Interface mutations in a minibinder against a Granulicatella barstar-domain protein

The starting design was a helical minibinder of 87 residues, modelled against a barstar (barnase inhibitor) domain-containing protein from Granulicatella sp. WM01. All structures and binding outcomes here were computed, and none was measured.

Target sequence: MSSIKNEMIHITKNELKEKLIHINKENTTIVELDGRNIQDKFSYIDEMREKFKLQDSHRYRDMSIEGVETINWDAFDDRMTELSGFPDDMGFVLIIYHFYEFLKDDLENKQRILRIFNNTLYFWEEEVLTVAVEWKTKAFNIYLVD

Starting design: MNNMRRLFDFYRANPDDSLGLSDMILDYLRSQGLDSLDRRQLKHRMKPLIRYAAEAPDPDALADELARMSYEELVAYHQRVKAERAA

In silico complex, binder last:
Amino acid sequence: MSSIKNEMIHITKNELKEKLIHINKENTTIVELDGRNIQDKFSYIDEMREKFKLQDSHRYRDMSIEGVETINWDAFDDRMTELSGFPDDMGFVLIIYHFYEFLKDDLENKQRILRIFNNTLYFWEEEVLTVAVEWKTKAFNIYLVD
Amino acid sequence: MNNMRRLFDFYRANPDDSLGLSDMILDYLRSQGLDSLDRRQLKHRMKPLIRYAAEAPDPDALADELARMSYEELVAYHQRVKAERAA
């Protein structure tokens, strides 16, 4: 098998079916989100924390000086490059159905999340071999579905 | 205060709290003005260096040495440790 090439692409449901045929389901975790159910950054963090087994939910939520609840995006980004809840998995697939509806009223965070996704894909595809000690690459593919 | 020394002391006191160490490293790097990508990459390099220092014959001396390194020196030192373990 050649080196891993991770992708984040916006596709149709029919195209998704074709992508899933090629996935080694034996060692791959598939996470599915419904964009209709993710209306804000807090719903997003809660879904991702649970489905990716990102430990300790209070580390992703914080409080500003003004008393406004915020998200610790550094902690989230970091845990996506750890994935310690899946020590034996060699691959991940994240599917976001109804991507048009996903955070449609919070475009700033939608764009931030997509940036984090791109960085996650690059980490597991290549960066891990440079910055981590004795870690291996992992497949991590993201399908944005409409 | 020496922030690398503080991170090392945290690790020795809490060797099983891997995610806590990560959070402390990220907080330190944010205070130094690094953007998120640089913080992530350097955190992945610093964490094994802290663990490596804890296993050294004189852990306090190596921790202090690491604390005096520039970013470039830490990257070079990390590369040497990484190569050593791959051999």

Binder R30, R39, R40, K43 and K47 formed salt bridges with an acidic target surface comprising D74, D77, D78, E82 and E127. Alongside it, binder D17 and D23 paired with target R59, and D23 also with R79. Binder H44, in helix 3, hydrogen-bonded to target T81 and lay against F123, V131 and W135, while helix 5 met target residues 129 to 134. Each round mutated the working design, meaning the best so far, and was compared with it.

Carrying L37F+Q41E+K82I in round 1, the binder was predicted to attach less firmly. F37, like the leucine, only grazed target E127. E41 drew back from target E127 and V131, plausibly through charge repulsion. I82 touched target V133 but gave up the lysine's hydrogen bonds to the backbone of L129 and A132. The starting design was retained.

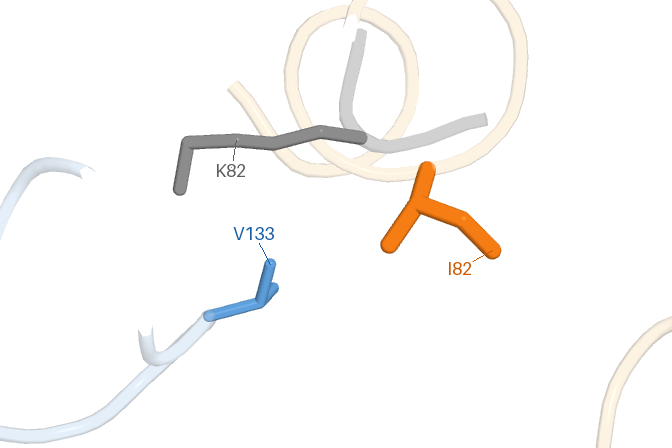
K82I near target V133, with the old binder laid onto the new pose, the old side chain gray, the new one orange and target residues blue. Only one of the repeated predictions is pictured each time, with dashes for its possible hydrogen bonds; the text follows the consensus of the predictions, so the two can differ.

With L19A+R39Y included, the round 2 binder was expected to underperform the working design badly. L19 had rested against target R79, and R39 had paired with target D74. Alanine shortened one side chain and tyrosine removed the other's charge, but no reliable pose emerged to show which mattered.

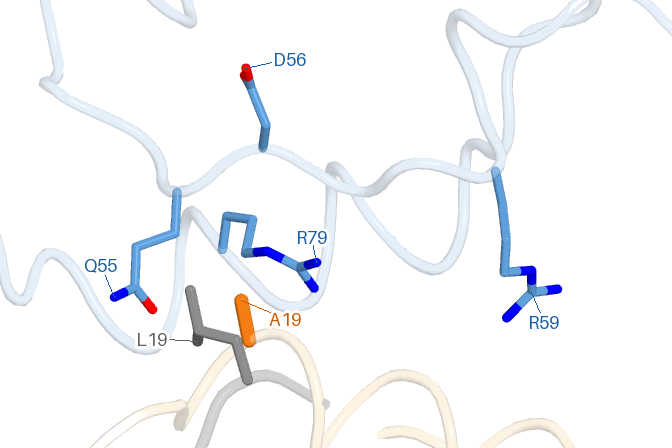
L19A with target Q55, D56, R59 and R79.

For L26D+S36D+P48L, in round 3, predicted binding became much worse, and the complex could not be placed with confidence. L26 had lain against target D78, S36 at the fringe of D74, and P48 against V133. Both new aspartates would have faced acidic residues, making repulsion a likely contributor.

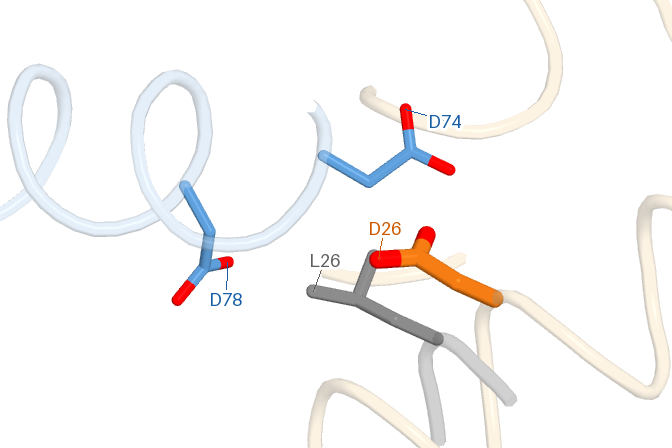
L26D with target D74 and D78.

Carrying L19D+R30E+R45I in round 4, the binder attached less firmly in the model. D19 added a salt bridge and a backbone hydrogen bond with target R79. However, E30 replaced the salt bridge to target D74 with a close pairing of like charges, and I45 lost the arginine's contact with target V131. These losses may have outweighed any gain at position 19.

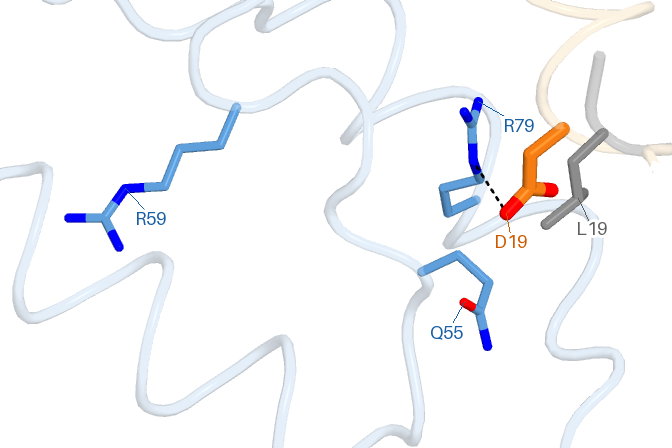
L19D with target Q55, R59 and R79.

With R39K+Q41H, the round 5 binder was predicted to fall far behind the working design. R39 had bridged to target D74, and Q41 had contacted E127 and V131. Lysine preserved the charge, though not arginine's reach or hydrogen-bonding geometry. Without a dependable pose, neither mutation could be singled out.

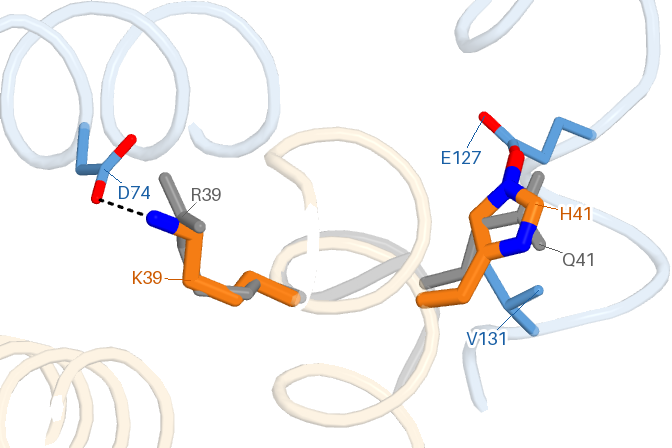
Q41H and R39K with target D74, E127 and V131.

In round 6, D17Y+K43R+K82Y made computed binding much worse and left the pose uncertain. The tyrosines removed the charge that paired with target R59 and the amine that bonded to the backbone of target L129 and A132. R43 remained positive but may have fitted target D78 and E82 differently from lysine.

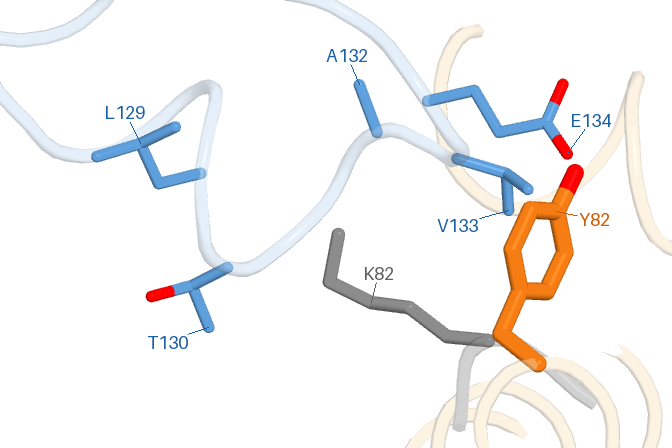
K82Y with target L129, T130, A132, V133 and E134, the variant laid onto the earlier design's pose.

Carrying S22V+R30L+R85Q in round 7, the binder was expected to attach far less firmly. S22 had skirted target D78 and E82, R30 had paired with D74, and R85 had lain along V133 and E134. No trustworthy pose was obtained, but removing positive charge opposite an acidic surface was a plausible cause.

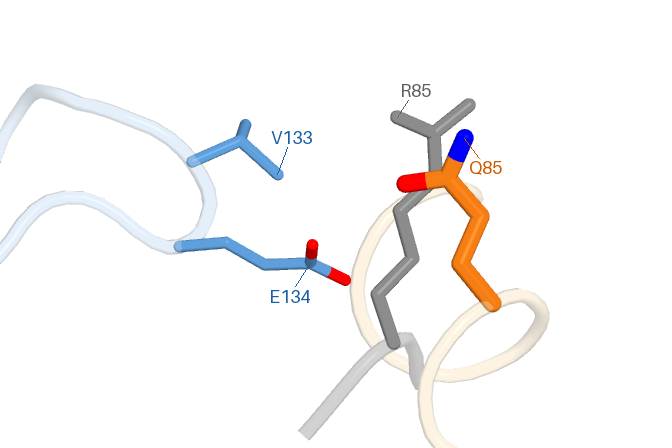
R85Q with target V133 and E134.

With L19N+R30E+Q41E, the round 8 binder trailed the working design by a wide predicted margin and had no settled pose. Asparagine replaced the leucine against target R79, while the glutamates would have faced target D74 and E127. Each glutamate had appeared earlier in a variant that kept a pose, so their penalties may have accumulated here.

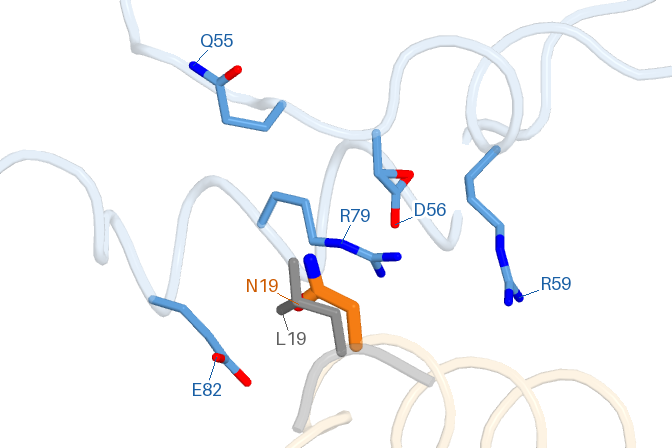
L19N with target Q55, D56, R59, R79 and E82.

For D17M+R39D+Q41S, in round 9, modelled binding worsened sharply. Methionine could not sustain the salt bridge to target R59, aspartate reversed the charge facing D74, and serine shortened the side chain against E127 and V131. Any of these could have contributed, as the binder's position was unresolved.

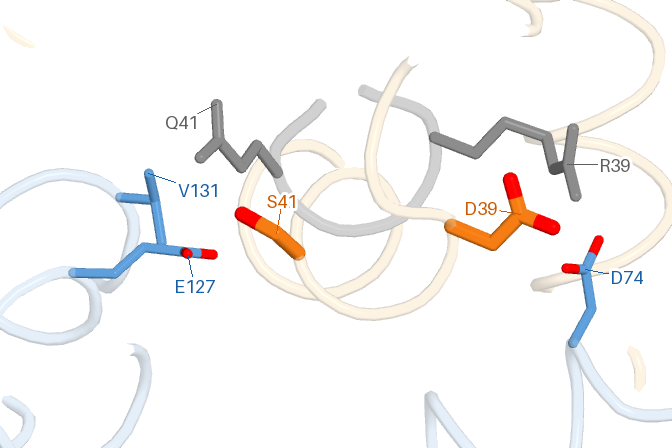
Q41S and R39D with target D74, E127 and V131, the variant laid onto the earlier design's pose.

Carrying R30A+K43L+R85L in round 10, the binder was predicted to hold far less firmly, again without a credible pose. R30 had paired with target D74, K43 with D78 and E82, and R85 had contacted V133 and E134. Nonpolar replacements probably left these carboxylates poorly compensated.

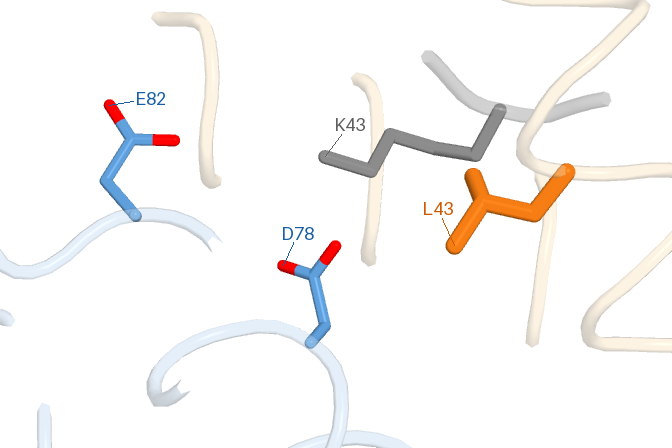
K43L with target D78 and E82.

With D17W+S22L+R30N, the round 11 binder was expected to underperform severely. The mutations removed the charges paired with target R59 and D74 and added nonpolar bulk beside target D78 and E82. The model gave no firm placement, and the starting design remained the working design.

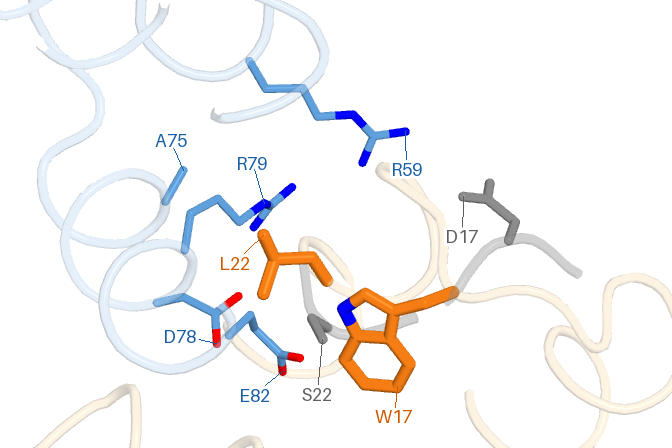
D17W and S22L with target R59, A75, D78, R79 and E82, the variant laid onto the earlier design's pose.

In round 12, L19Y+P48S+R85K improved predicted binding. Whereas leucine had contacted only target R79, Y19 also reached L54, Q55 and E82 and hydrogen-bonded to the backbone of S84. S48 stayed against target V133, and K85 added a salt bridge to E134. Binder S18 and R51 engaged target E82, although binder D17 lost its bridge to R59. The broader interface may explain the gain, and all three mutations were carried forward.

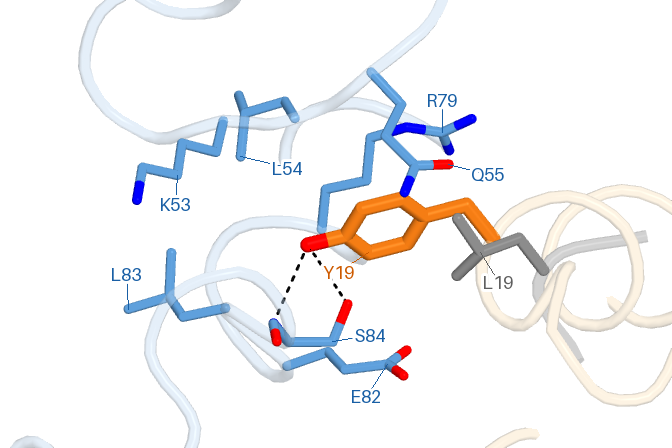
L19Y with target K53, L54, Q55, R79, E82, L83 and S84.

Carrying Y19R+S22N+R40Y in round 13, the binder was computed to attach far less firmly, with no reliable pose. Arginine replaced the tyrosine's broad contact and would have brought positive charge near target R79. S22 had by now been hydrogen-bonded to target D78, and Y40 could not reproduce the arginine's salt bridges to D77 and E127.

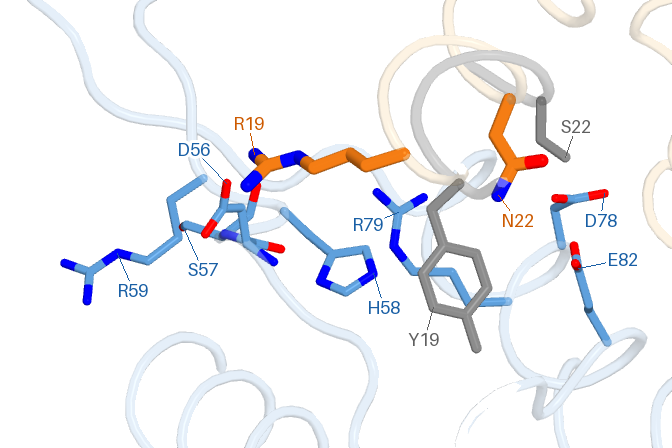
Y19R and S22N with target D56, S57, H58, R59, D78, R79 and E82, the variant laid onto the earlier design's pose.

With S22I+Q41R+K82N, the round 14 binder fell well short of the working design in the predictions. I22 touched target D78 without serine's hydrogen bond. R41 formed a salt bridge to target E127 but left V131. N82 kept contact with target V133 but lost the backbone bonds to L129 and A132, probably being too short. Binder Y19 also lost its hold on target L54 and the S84 backbone.

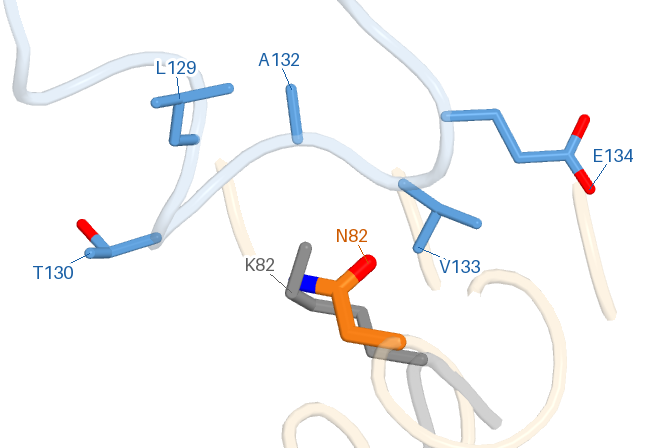
K82N with target L129, T130, A132, V133 and E134.

For L34I+H78F, in round 15, modelled binding improved. Loop position 34 had no stable target contact before or after. In helix 5, F78 gave up histidine's hydrogen bond to the backbone of target V131 but lay across V131, A132 and V133, a nonpolar patch suited to a phenyl ring. This probably helped, although it was not tested alone and binder K85 lost its bridge to target E134. Both mutations were kept.

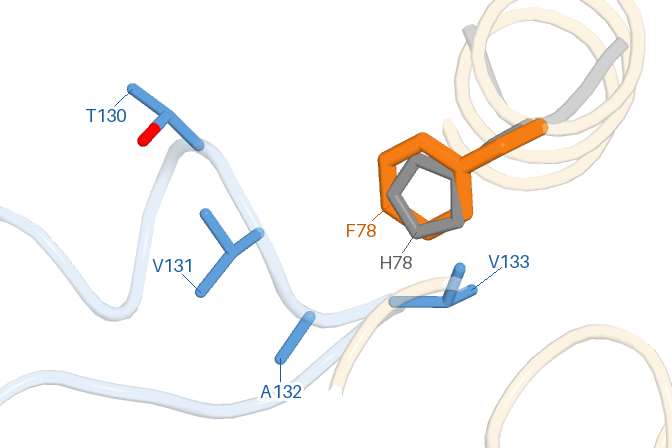
H78F with target T130, V131, A132 and V133.

Carrying F8Y+Y19D+K85R in round 16, the binder was predicted to attach more firmly. Position 8 stayed clear of the target, and the restored R85 contacted target V133 and E134 as lysine had. D19 exchanged the tyrosine's broad footprint for contact with target R59 and a salt bridge to R79, while binder D17 regained its bridge to R59. Better charge matching was a plausible explanation, suggesting that D19's companions had caused the decline in round 4. This variant became the working design.

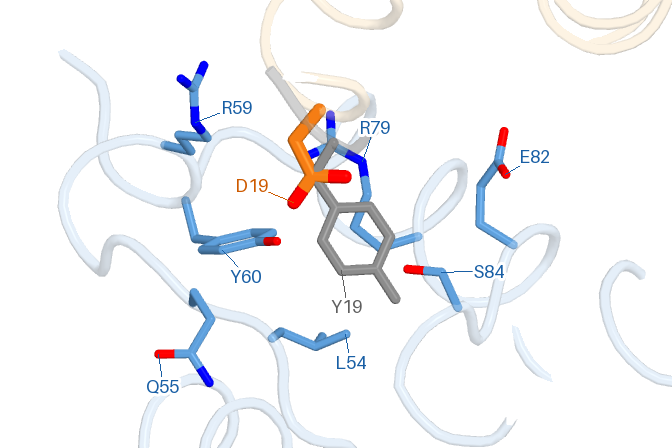
Y19D with target L54, Q55, R59, Y60, R79, E82 and S84.

With D23E+L26S+K43R, the round 17 binder was expected to underperform the working design greatly. E23 lost aspartate's salt bridges to target R59 and R79, and S26 no longer reached D78. R43 kept the bridge to target D78 but not to E82. Since both charges were conserved, side-chain length and shape appeared to matter too.

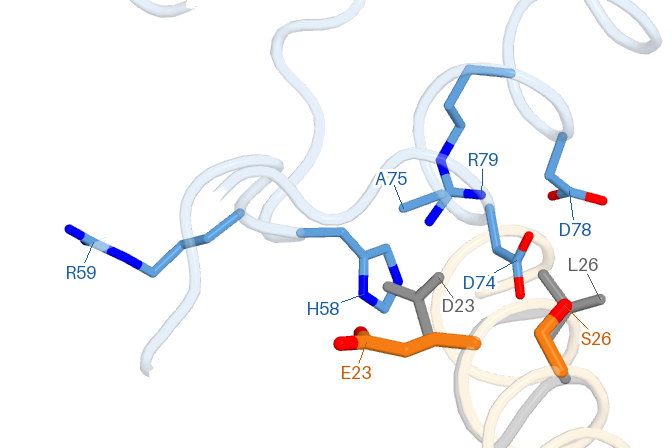
D23E and L26S with target H58, R59, D74, A75, D78 and R79.

In round 18, Q41I+R45E+S48R made predicted binding much worse. I41 added contact with target F123 but lost the hydrogen bond to E127. E45 left target V131 and only brushed T130, while R48 settled against A132 where serine had made glancing contact. Binder F78 came away from target V131, A132 and V133, which may account for part of the decline.

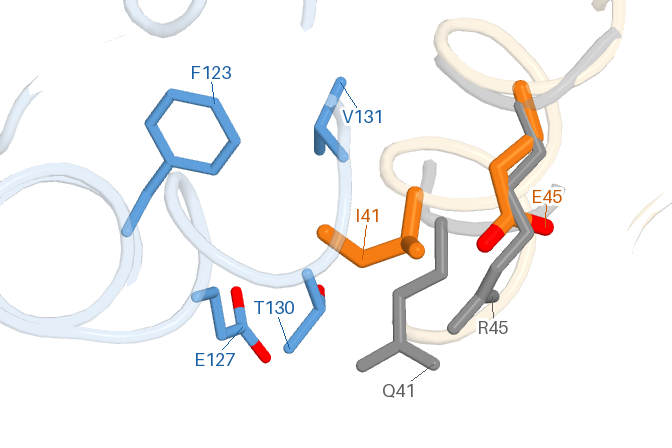
Q41I and R45E with target F123, E127, T130 and V131.

Carrying L26K+R39H+K47Y in round 19, the binder was predicted to attach far less firmly and could not be positioned reliably. Lysine replaced the leucine against target D78, while histidine and tyrosine replaced the salt-bridge partners of target D74 and E82. Any benefit from the new positive charge apparently did not offset the other changes.

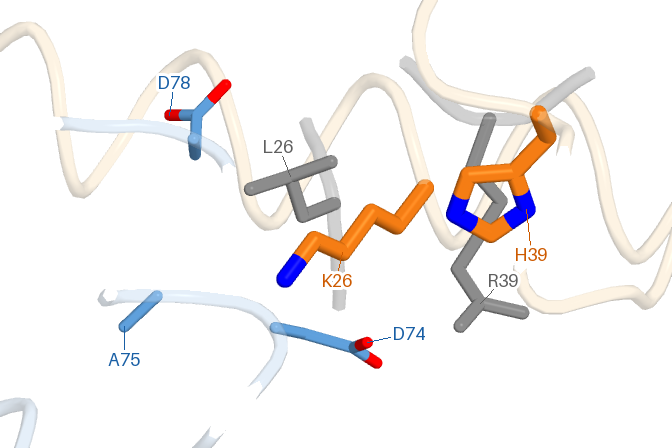
L26K and R39H with target D74, A75 and D78.

The best design overall came from round 16 and differed from the start by F8Y+L19D+L34I+P48S+H78F. Its predicted binding was far better than that of the starting design, and its interface was modelled with confidence.

Final design: MNNMRRLYDFYRANPDDSDGLSDMILDYLRSQGIDSLDRRQLKHRMKSLIRYAAEAPDPDALADELARMSYEELVAYFQRVKAERAA

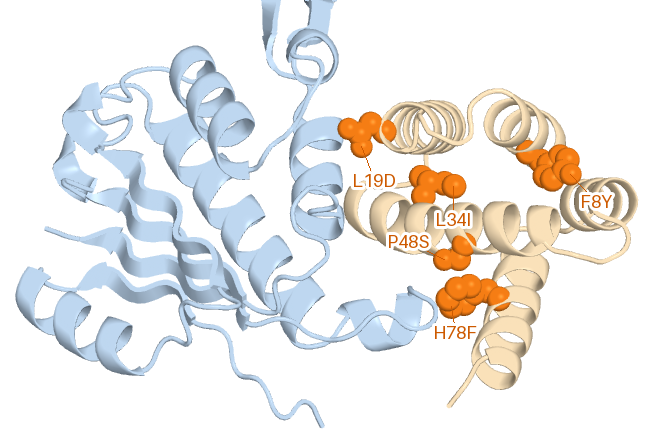
The whole final complex, with the target pale blue, the binder pale orange and side chains that differ from the start as orange spheres.

Because mutations were always combined, individual preferences remained inferences. The predictions favored a binder matched to the target's charges: arginines at 30 and 39 opposite target D74, arginine at 40 for D77 and E127, lysines at 43 and 47 for the D78 and E82 region, and aspartates at 17, 19 and 23 facing R59 and R79. Tyrosine also served at 19, and leucine was favored at 26 against target D78.

Around target residues 127 to 134, the predictions favored glutamine at 41, arginine at 45, phenylalanine at 78 over the nonpolar patch, lysine at 82 to reach the backbone, and arginine or lysine at 85. Binder H44 remained against target T81, F123, V131 and W135 but was never varied. The predictions disfavored acidic side chains opposite the target's carboxylates and the removal of charges from its acidic face, and even the charge-preserving R39K, K43R and D23E appeared only in variants with much weaker computed binding.